# Side-chain changes in a minibinder against ribonuclease 3

The target was the DRBM domain of ribonuclease 3 from Legionella pneumophila.

Target sequence: DAKTQLQEFLQASKFALPEYVLTKIEGDEHAQIFHVTCTIEGVSQVAYGTGPNRRKAEQLAAKAMLEQLQG

Starting binder sequence: SNLSKKEKKLAKLIKKLYKLFLKDFIEYLKKKKIKPSKSFVLANVRFVTYETTKEEAKKLGISKKRHKEIAKEVFEELESQ

Co-folded model of the target and the binder:
Amino acid sequence: DAKTQLQEFLQASKFALPEYVLTKIEGDEHAQIFHVTCTIEGVSQVAYGTGPNRRKAEQLAAKAMLEQLQG
Amino acid sequence: SNLSKKEKKLAKLIKKLYKLFLKDFIEYLKKKKIKPSKSFVLANVRFVTYETTKEEAKKLGISKKRHKEIAKEVFEELESQ
Repeated sequence: DAKTQLQEFLQASKFALPEYVLTKIEGDEHAQIFHVTCTIEGVSQVAYGTGPNRRKAEQLAAKAMLEQLQG
Repeated sequence: SNLSKKEKKLAKLIKKLYKLFLKDFIEYLKKKKIKPSKSFVLANVRFVTYETTKEEAKKLGISKKRHKEIAKEVFEELESQ
């Protein structure tokens, strides 16, 4: 999954592990959108993820970060 | 070309979420005093908007190819404003 791929990429590149912060939860009990940011100490890029729960939002944030670092 | 009723429903959702996610991400960046490139912000928002609407597209019976086409058209429309 994307979180594992990002962790492996960062370790191979000798960067710190990623930090995921839940910044917002919107919507009703049945239509929640979780907002997460992904940051890495010493890396200027910031990635953003969303999803129906925290885990999914973190996965999308990690995938967005990978795209920024590998793209 | 004309969008079907289901495709119009998907496009409306994509537009709503794009605006929401862009606003929220920009607000976060301003709060943290981070100034990333506009291209990074837009690419990220397009990506999460597309990914977050996959389940609704599937529920509506809209193909992956058609979903991508609709999303691209919506993003271009919003970004031209």

All structures and binding effects described here were computed, and none was measured.

## Trial 1: L29I

The predicted effect of L29I on binding was unfavorable, so the starting design was retained. In the binder's first helix, L29 had rested against target V46, whereas isoleucine made no stable contact. Binder F40 picked up target A47, apparently too little to compensate. Isoleucine branches closer to the backbone than leucine, which may have put V46 out of reach.

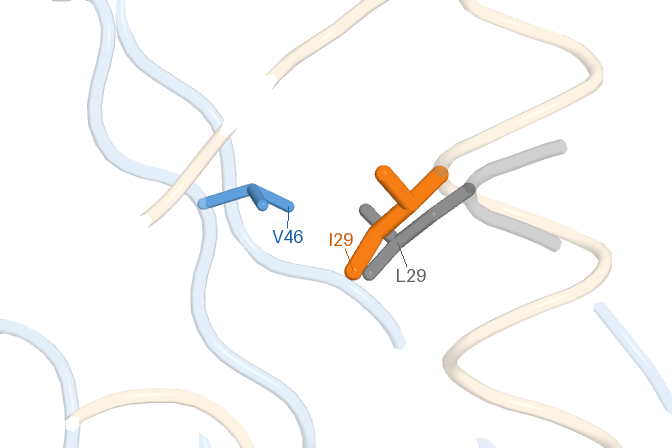
L29I beside target V46, with the old side chain gray, the new one orange and the target blue. Throughout, dashed lines are the polar contacts of just the one model drawn; only those that persist from model to model count as bonds in the text.

## Trial 2: V48Q

The V48Q variant's predicted affinity was far lower than that of the starting design. V48, in the binder's second helix, had lain against target strand residues Y48 and G49. With glutamine, the binder could not be placed reliably. A long polar side chain probably fitted poorly so close to the strand.

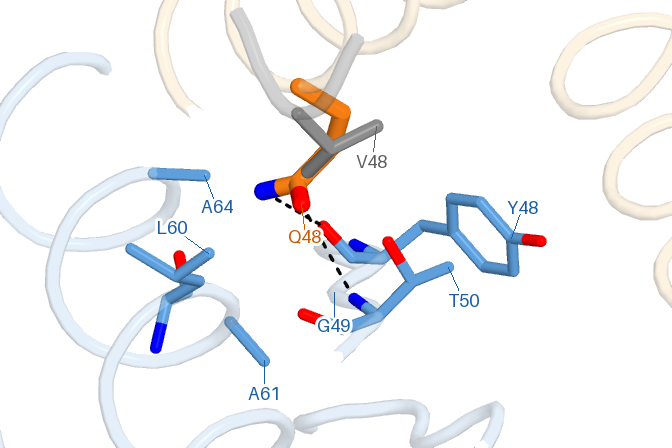
V48Q with target Y48, G49, T50 and L60.

## Trial 3: F25R

For modelled binding, F25R was severely detrimental. F25, in the first helix, had covered target V46 and Y48, and the arginine variant had no dependable binding position. Replacing an aromatic ring with a flexible, charged group likely deprived this hydrophobic patch of a suitable partner.

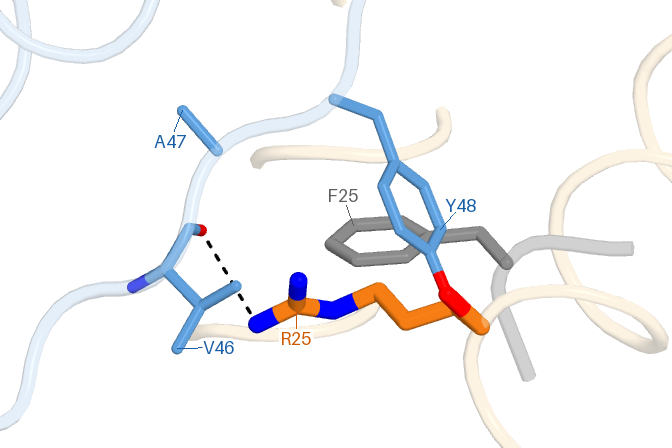
F25R with target V46, A47 and Y48.

## Trial 4: F21L

With F21L, the binder was predicted to grip the target far worse. From the first helix, F21 had spanned target I33, H35, Y48 and T50. The variant's placement was uncertain, which suggested that hydrophobic character alone could not replace a broad, flat ring on these strands.

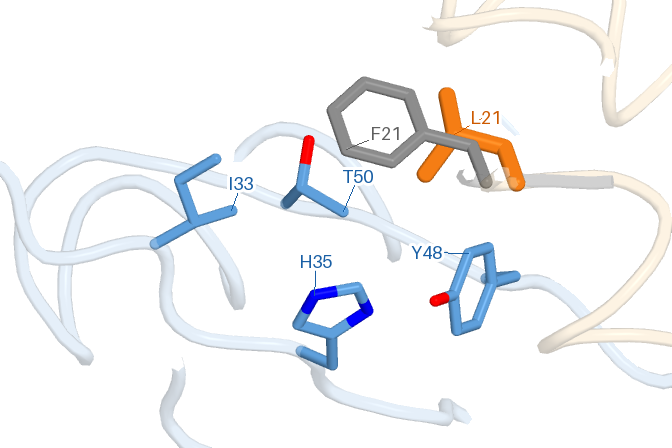
F21L among target I33, H35, Y48 and T50.

## Trial 5: T52N

Grafting T52N onto the starting design improved its predicted grip. In the second helix, T52 had formed a hydrogen bond with target T50. Asparagine preserved that interaction and also bonded to the backbone of T50, plausibly because its amide reaches farther and carries separate donor and acceptor groups. This became the best design so far.

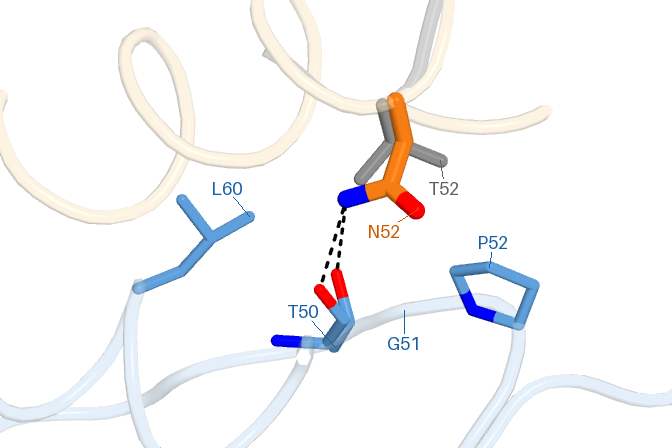
T52N near target T50, G51, P52 and L60.

## Trial 6: N52I

The computed effect of N52I on binding was unfavorable. Isoleucine lay against target T50 and G51 but could not reproduce asparagine's hydrogen bonds to T50. In this setting, the nonpolar contact apparently did not repay their loss, and the binder kept N52.

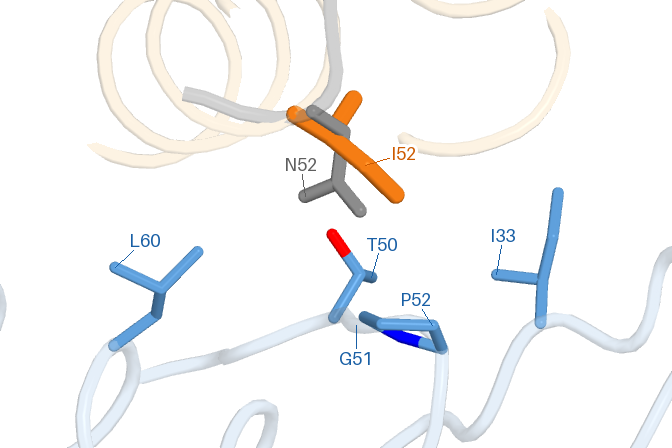
N52I with target I33, T50, G51 and L60.

## Trial 7: F21I and I34E

The variant combining F21I and I34E had far lower predicted affinity than the best design so far. It lost the ring that lay across the target's strands and put a charge where binder loop residue I34 had touched target V46. No trustworthy arrangement of the complex emerged, and either change could have been responsible.

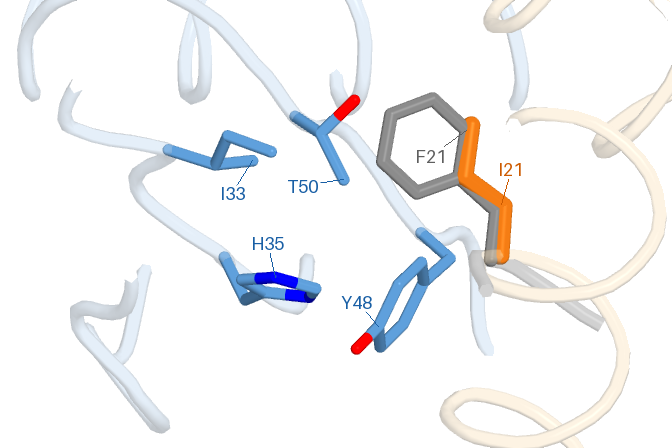
F21I with target I33, H35, Y48 and T50.

## Trial 8: F47W

For predicted binding, F47W was detrimental. F47, in the binder's second helix, had leaned on L60, K63 and A64 of a target helix. Tryptophan kept L60 and K63 but lost A64. Its larger ring system may have been unable to settle as closely against that helix.

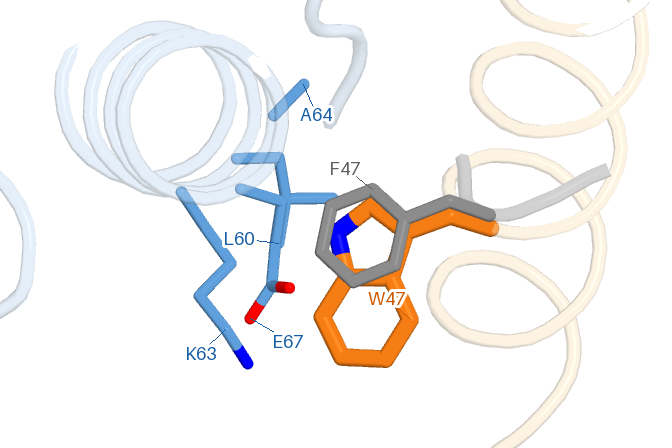
F47W beside target L60, K63, A64 and E67.

## Trial 9: L20I

With L20I, the binder was expected to hold the target less well. L20, in the first helix, had rested on target E26, while isoleucine only grazed E26 and H35. The two side chains are the same size, so the difference probably came from where they branch.

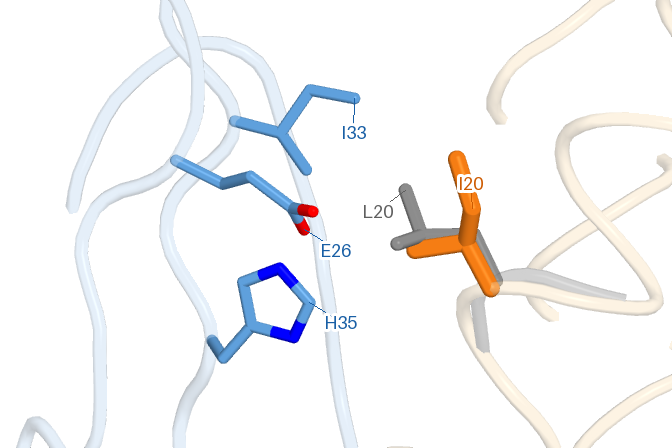
L20I near target E26, I33 and H35.

## Trial 10: Y28F

Introducing Y28F into the best design so far greatly loosened its modelled grip. Y28, in the first helix, had contacted target T23 and T37 and formed a hydrogen bond with T37. Phenylalanine retained the packing and added target V46, but lacked the hydroxyl for that bond, the likeliest reason for the drop.

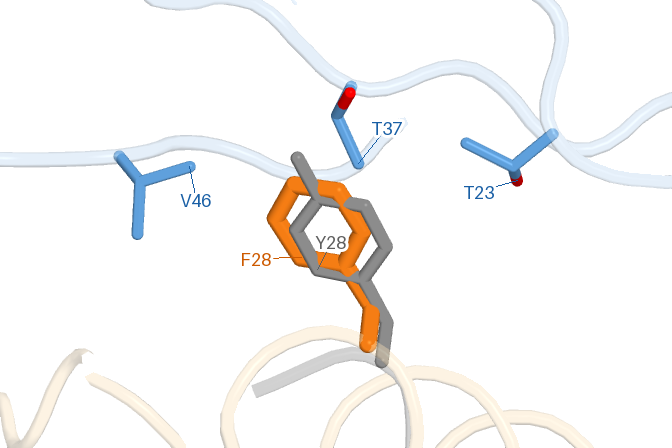
Y28F with target T23, T37 and V46.

## Trial 11: D24N

D24N had a favorable effect on predicted binding and was carried forward. In the first helix, D24 had formed a salt bridge with target K24 while sitting close to negatively charged target E26. Asparagine made a hydrogen bond to that lysine instead and stayed against target H35. The backbone of binder F21 also gained a hydrogen bond to target Y48. Relief from repulsion, with these new bonds, plausibly outweighed the lost salt bridge.

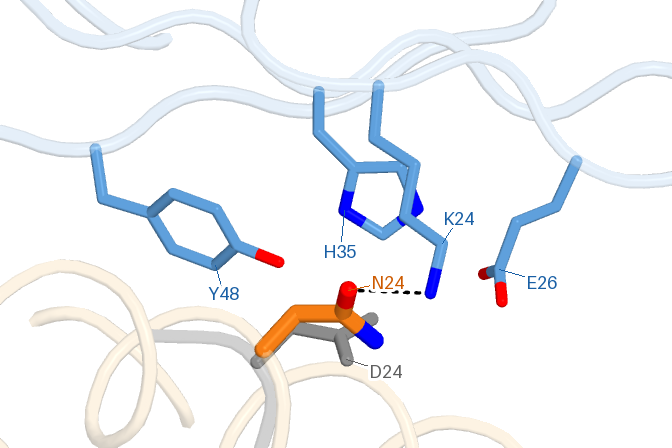
D24N among target K24, E26, H35 and Y48.

## Trial 12: N24K

The N24K variant's computed affinity was far lower than that of the best design so far. The new lysine formed a salt bridge with target E26 but brought its positive charge near target K24, and binder F21 lost its backbone bond to target Y48. With opposite target charges side by side, either charge on the binder seemed to meet repulsion.

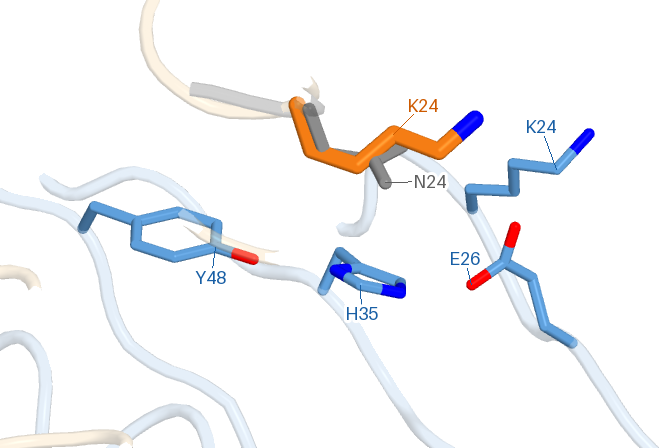
Binder change N24K with target K24, E26, H35 and Y48.

## Trial 13: F21N

For binding as modelled, F21N was detrimental. Asparagine kept the backbone hydrogen bond to target Y48 and still touched Y48 and T50, but no longer reached I33 or H35. Losing the ring probably reduced coverage of the strands. The contacts did not explain why this cost less than leucine had in the starting design.

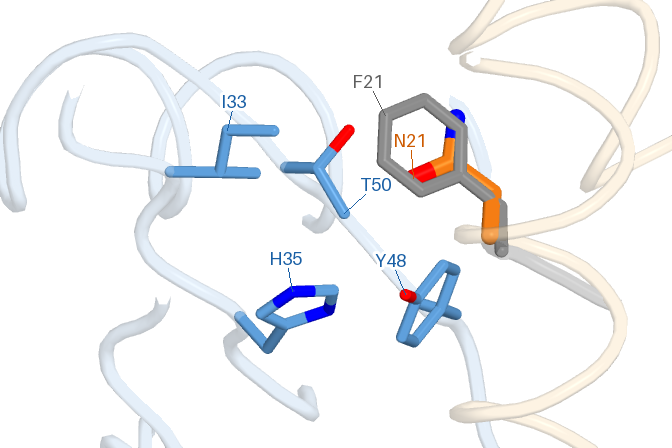
F21N beside target I33, H35, Y48 and T50.

## Trial 14: F21Q and N24R

With F21Q and N24R together, the binder's predicted grip was far worse. The complex was too uncertain for new contacts to be read. Removing the ring and placing a positive charge near target K24 both echoed earlier setbacks, but their shares could not be separated.

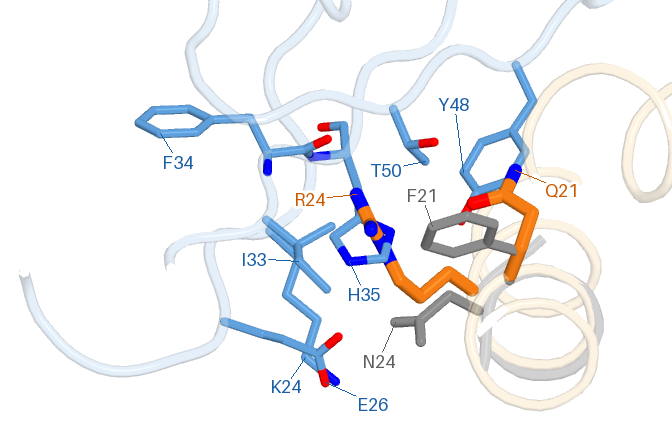
F21Q and N24R, overlaid on the earlier design's pose, with target K24, E26, H35 and Y48.

## Trial 15: F47W and V48N

Adding F47W and V48N to the best design so far sharply weakened its predicted grip. Binder N48 formed hydrogen bonds with target T50 and the backbones of Y48 and T50, and touched G49 and L60. However, W47 merely brushed target K63, and binder F21 lost its backbone bond to target Y48. The new bonds apparently could not offset these losses, though neither change could be blamed alone.

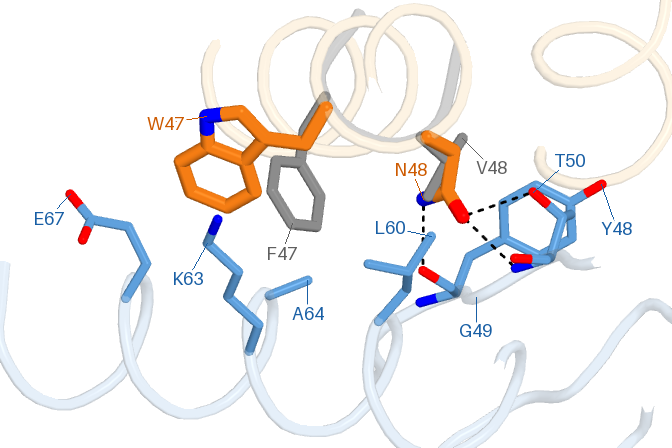
F47W and V48N with target Y48, T50, L60 and K63.

## Trial 16: F47L and N52I

The joint effect of F47L and N52I on predicted binding was favorable, and both were kept. L47 contacted target K63, A64 and E67, leaving L60, while I52 lay against target T50 and L60. Binder V48 gained target T50, and binder E51 recovered the salt bridge to target K63 seen in the starting design. Meanwhile, binder L20 eased off target E26, and F21 lost target I33 and H35.

N52I alone had been unfavorable in trial 6, so the smaller leucine may have made room for isoleucine at target L60. F47L was never tried alone, however, and D24N had also arrived since then, so the credit could not be divided.

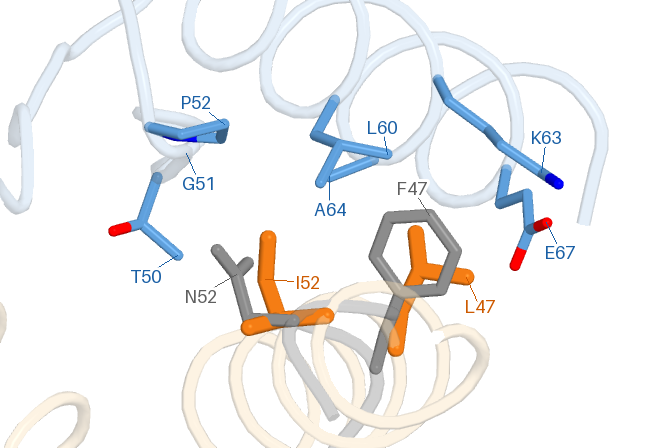
F47L and N52I with target T50, L60, K63, A64 and E67.

## Trial 17: L20E

The L20E variant's expected affinity was lower than that of the best design so far. L20 had by now only skimmed target E26 and I33, and glutamate placed a negative charge near E26. Binder F21 regained target I33 and H35, and V48 regained target G49, but I52 lost target L60. Repulsion and that loss probably outweighed the recovered contacts.

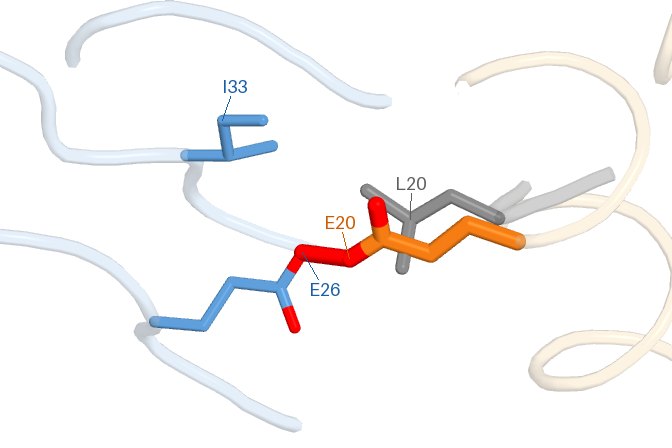
L20E near target E26 and I33.

## Trial 18: F21W and N44A

For computed binding, the pairing of F21W and N44A was severely detrimental. F21 had rested on target Y48 and T50, while N44, in the second helix, had touched Y48 and formed a hydrogen bond with its backbone. The variant could not be positioned with confidence. Tryptophan's bulk, alanine's lack of an amide, or both may have been the cause.

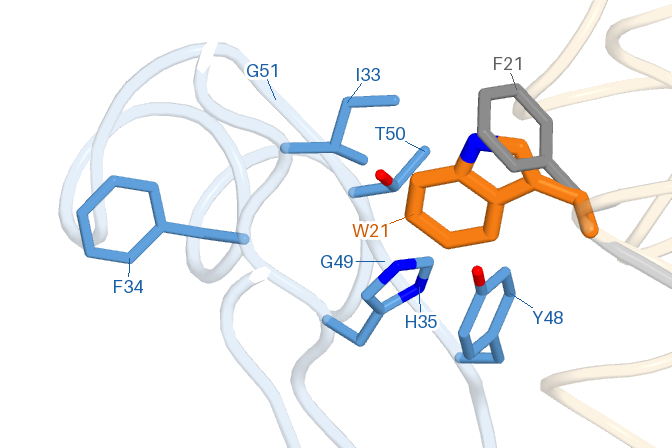
F21W, overlaid on the earlier design's pose, with target I33, H35, Y48 and T50.

## Trial 19: N24K

With N24K, now alongside L47 and I52, the binder was predicted to grip the target worse, so N24 stayed. Asparagine had simply rested against target H35. Lysine kept that contact and formed a salt bridge with target E26, but again approached target K24, and repulsion likely prevailed.

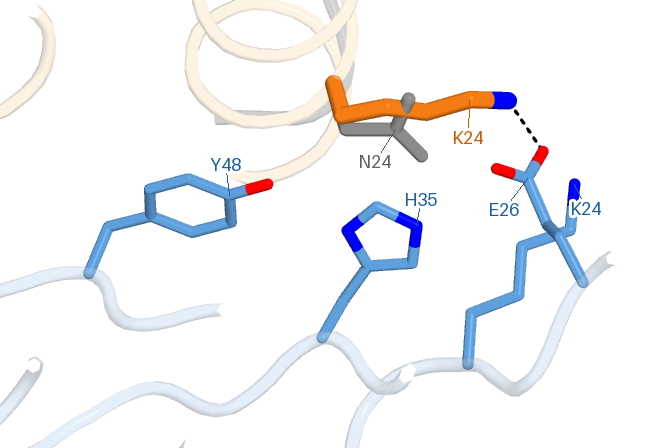
Binder change N24K among target K24, E26, H35 and Y48.

## The final design and the target's preferences

The best design overall came from trial 16. It differed from the start by D24N, F47L and T52I, and its predicted binding was far better.

Final binder sequence: SNLSKKEKKLAKLIKKLYKLFLKNFIEYLKKKKIKPSKSFVLANVRLVTYEITKEEAKKLGISKKRHKEIAKEVFEELESQ

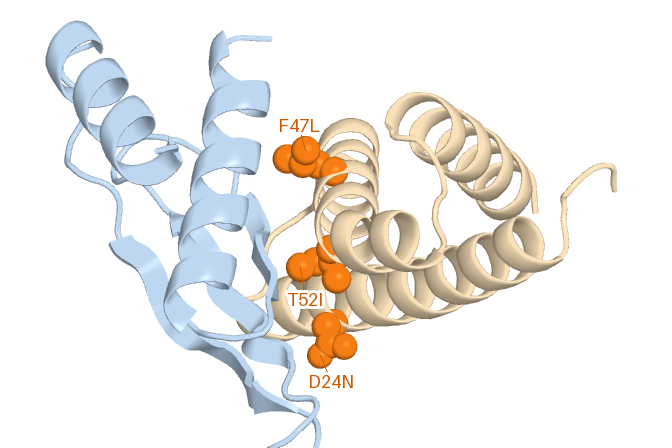
The whole final complex, with the target pale blue, the binder pale orange and side chains that differ from the start as orange spheres.

Along the binder's first helix, the predictions favored aromatic residues: F21 on target Y48 and T50, F25 on V46 and Y48, and Y28 on T23 and T37. Tyrosine was strongly preferred to phenylalanine at 28, although its hydrogen bond was absent from the final model. Binder L29 and loop residue I34 added hydrophobic cover for target V46. Position 24 did best with neutral asparagine, near the opposing charges of target K24 and E26.

Along the second helix, they favored compact, nonpolar V48 against target Y48 and T50, and the aliphatic pair L47 and I52 spanning T50 and the target helix. With F47 present, asparagine was preferred at 52. Binder N44 supplied an amide for the backbone of target Y48, E51 a negative charge for target K63, and F40 a ring against target Q45 and Q68, though none of these three was tested alone.

The predictions argued against isoleucine at binder positions 20 or 29, glutamate at 20, either charge at 24, arginine at 25, tryptophan at 47, glutamine at 48, and every tested replacement of F21.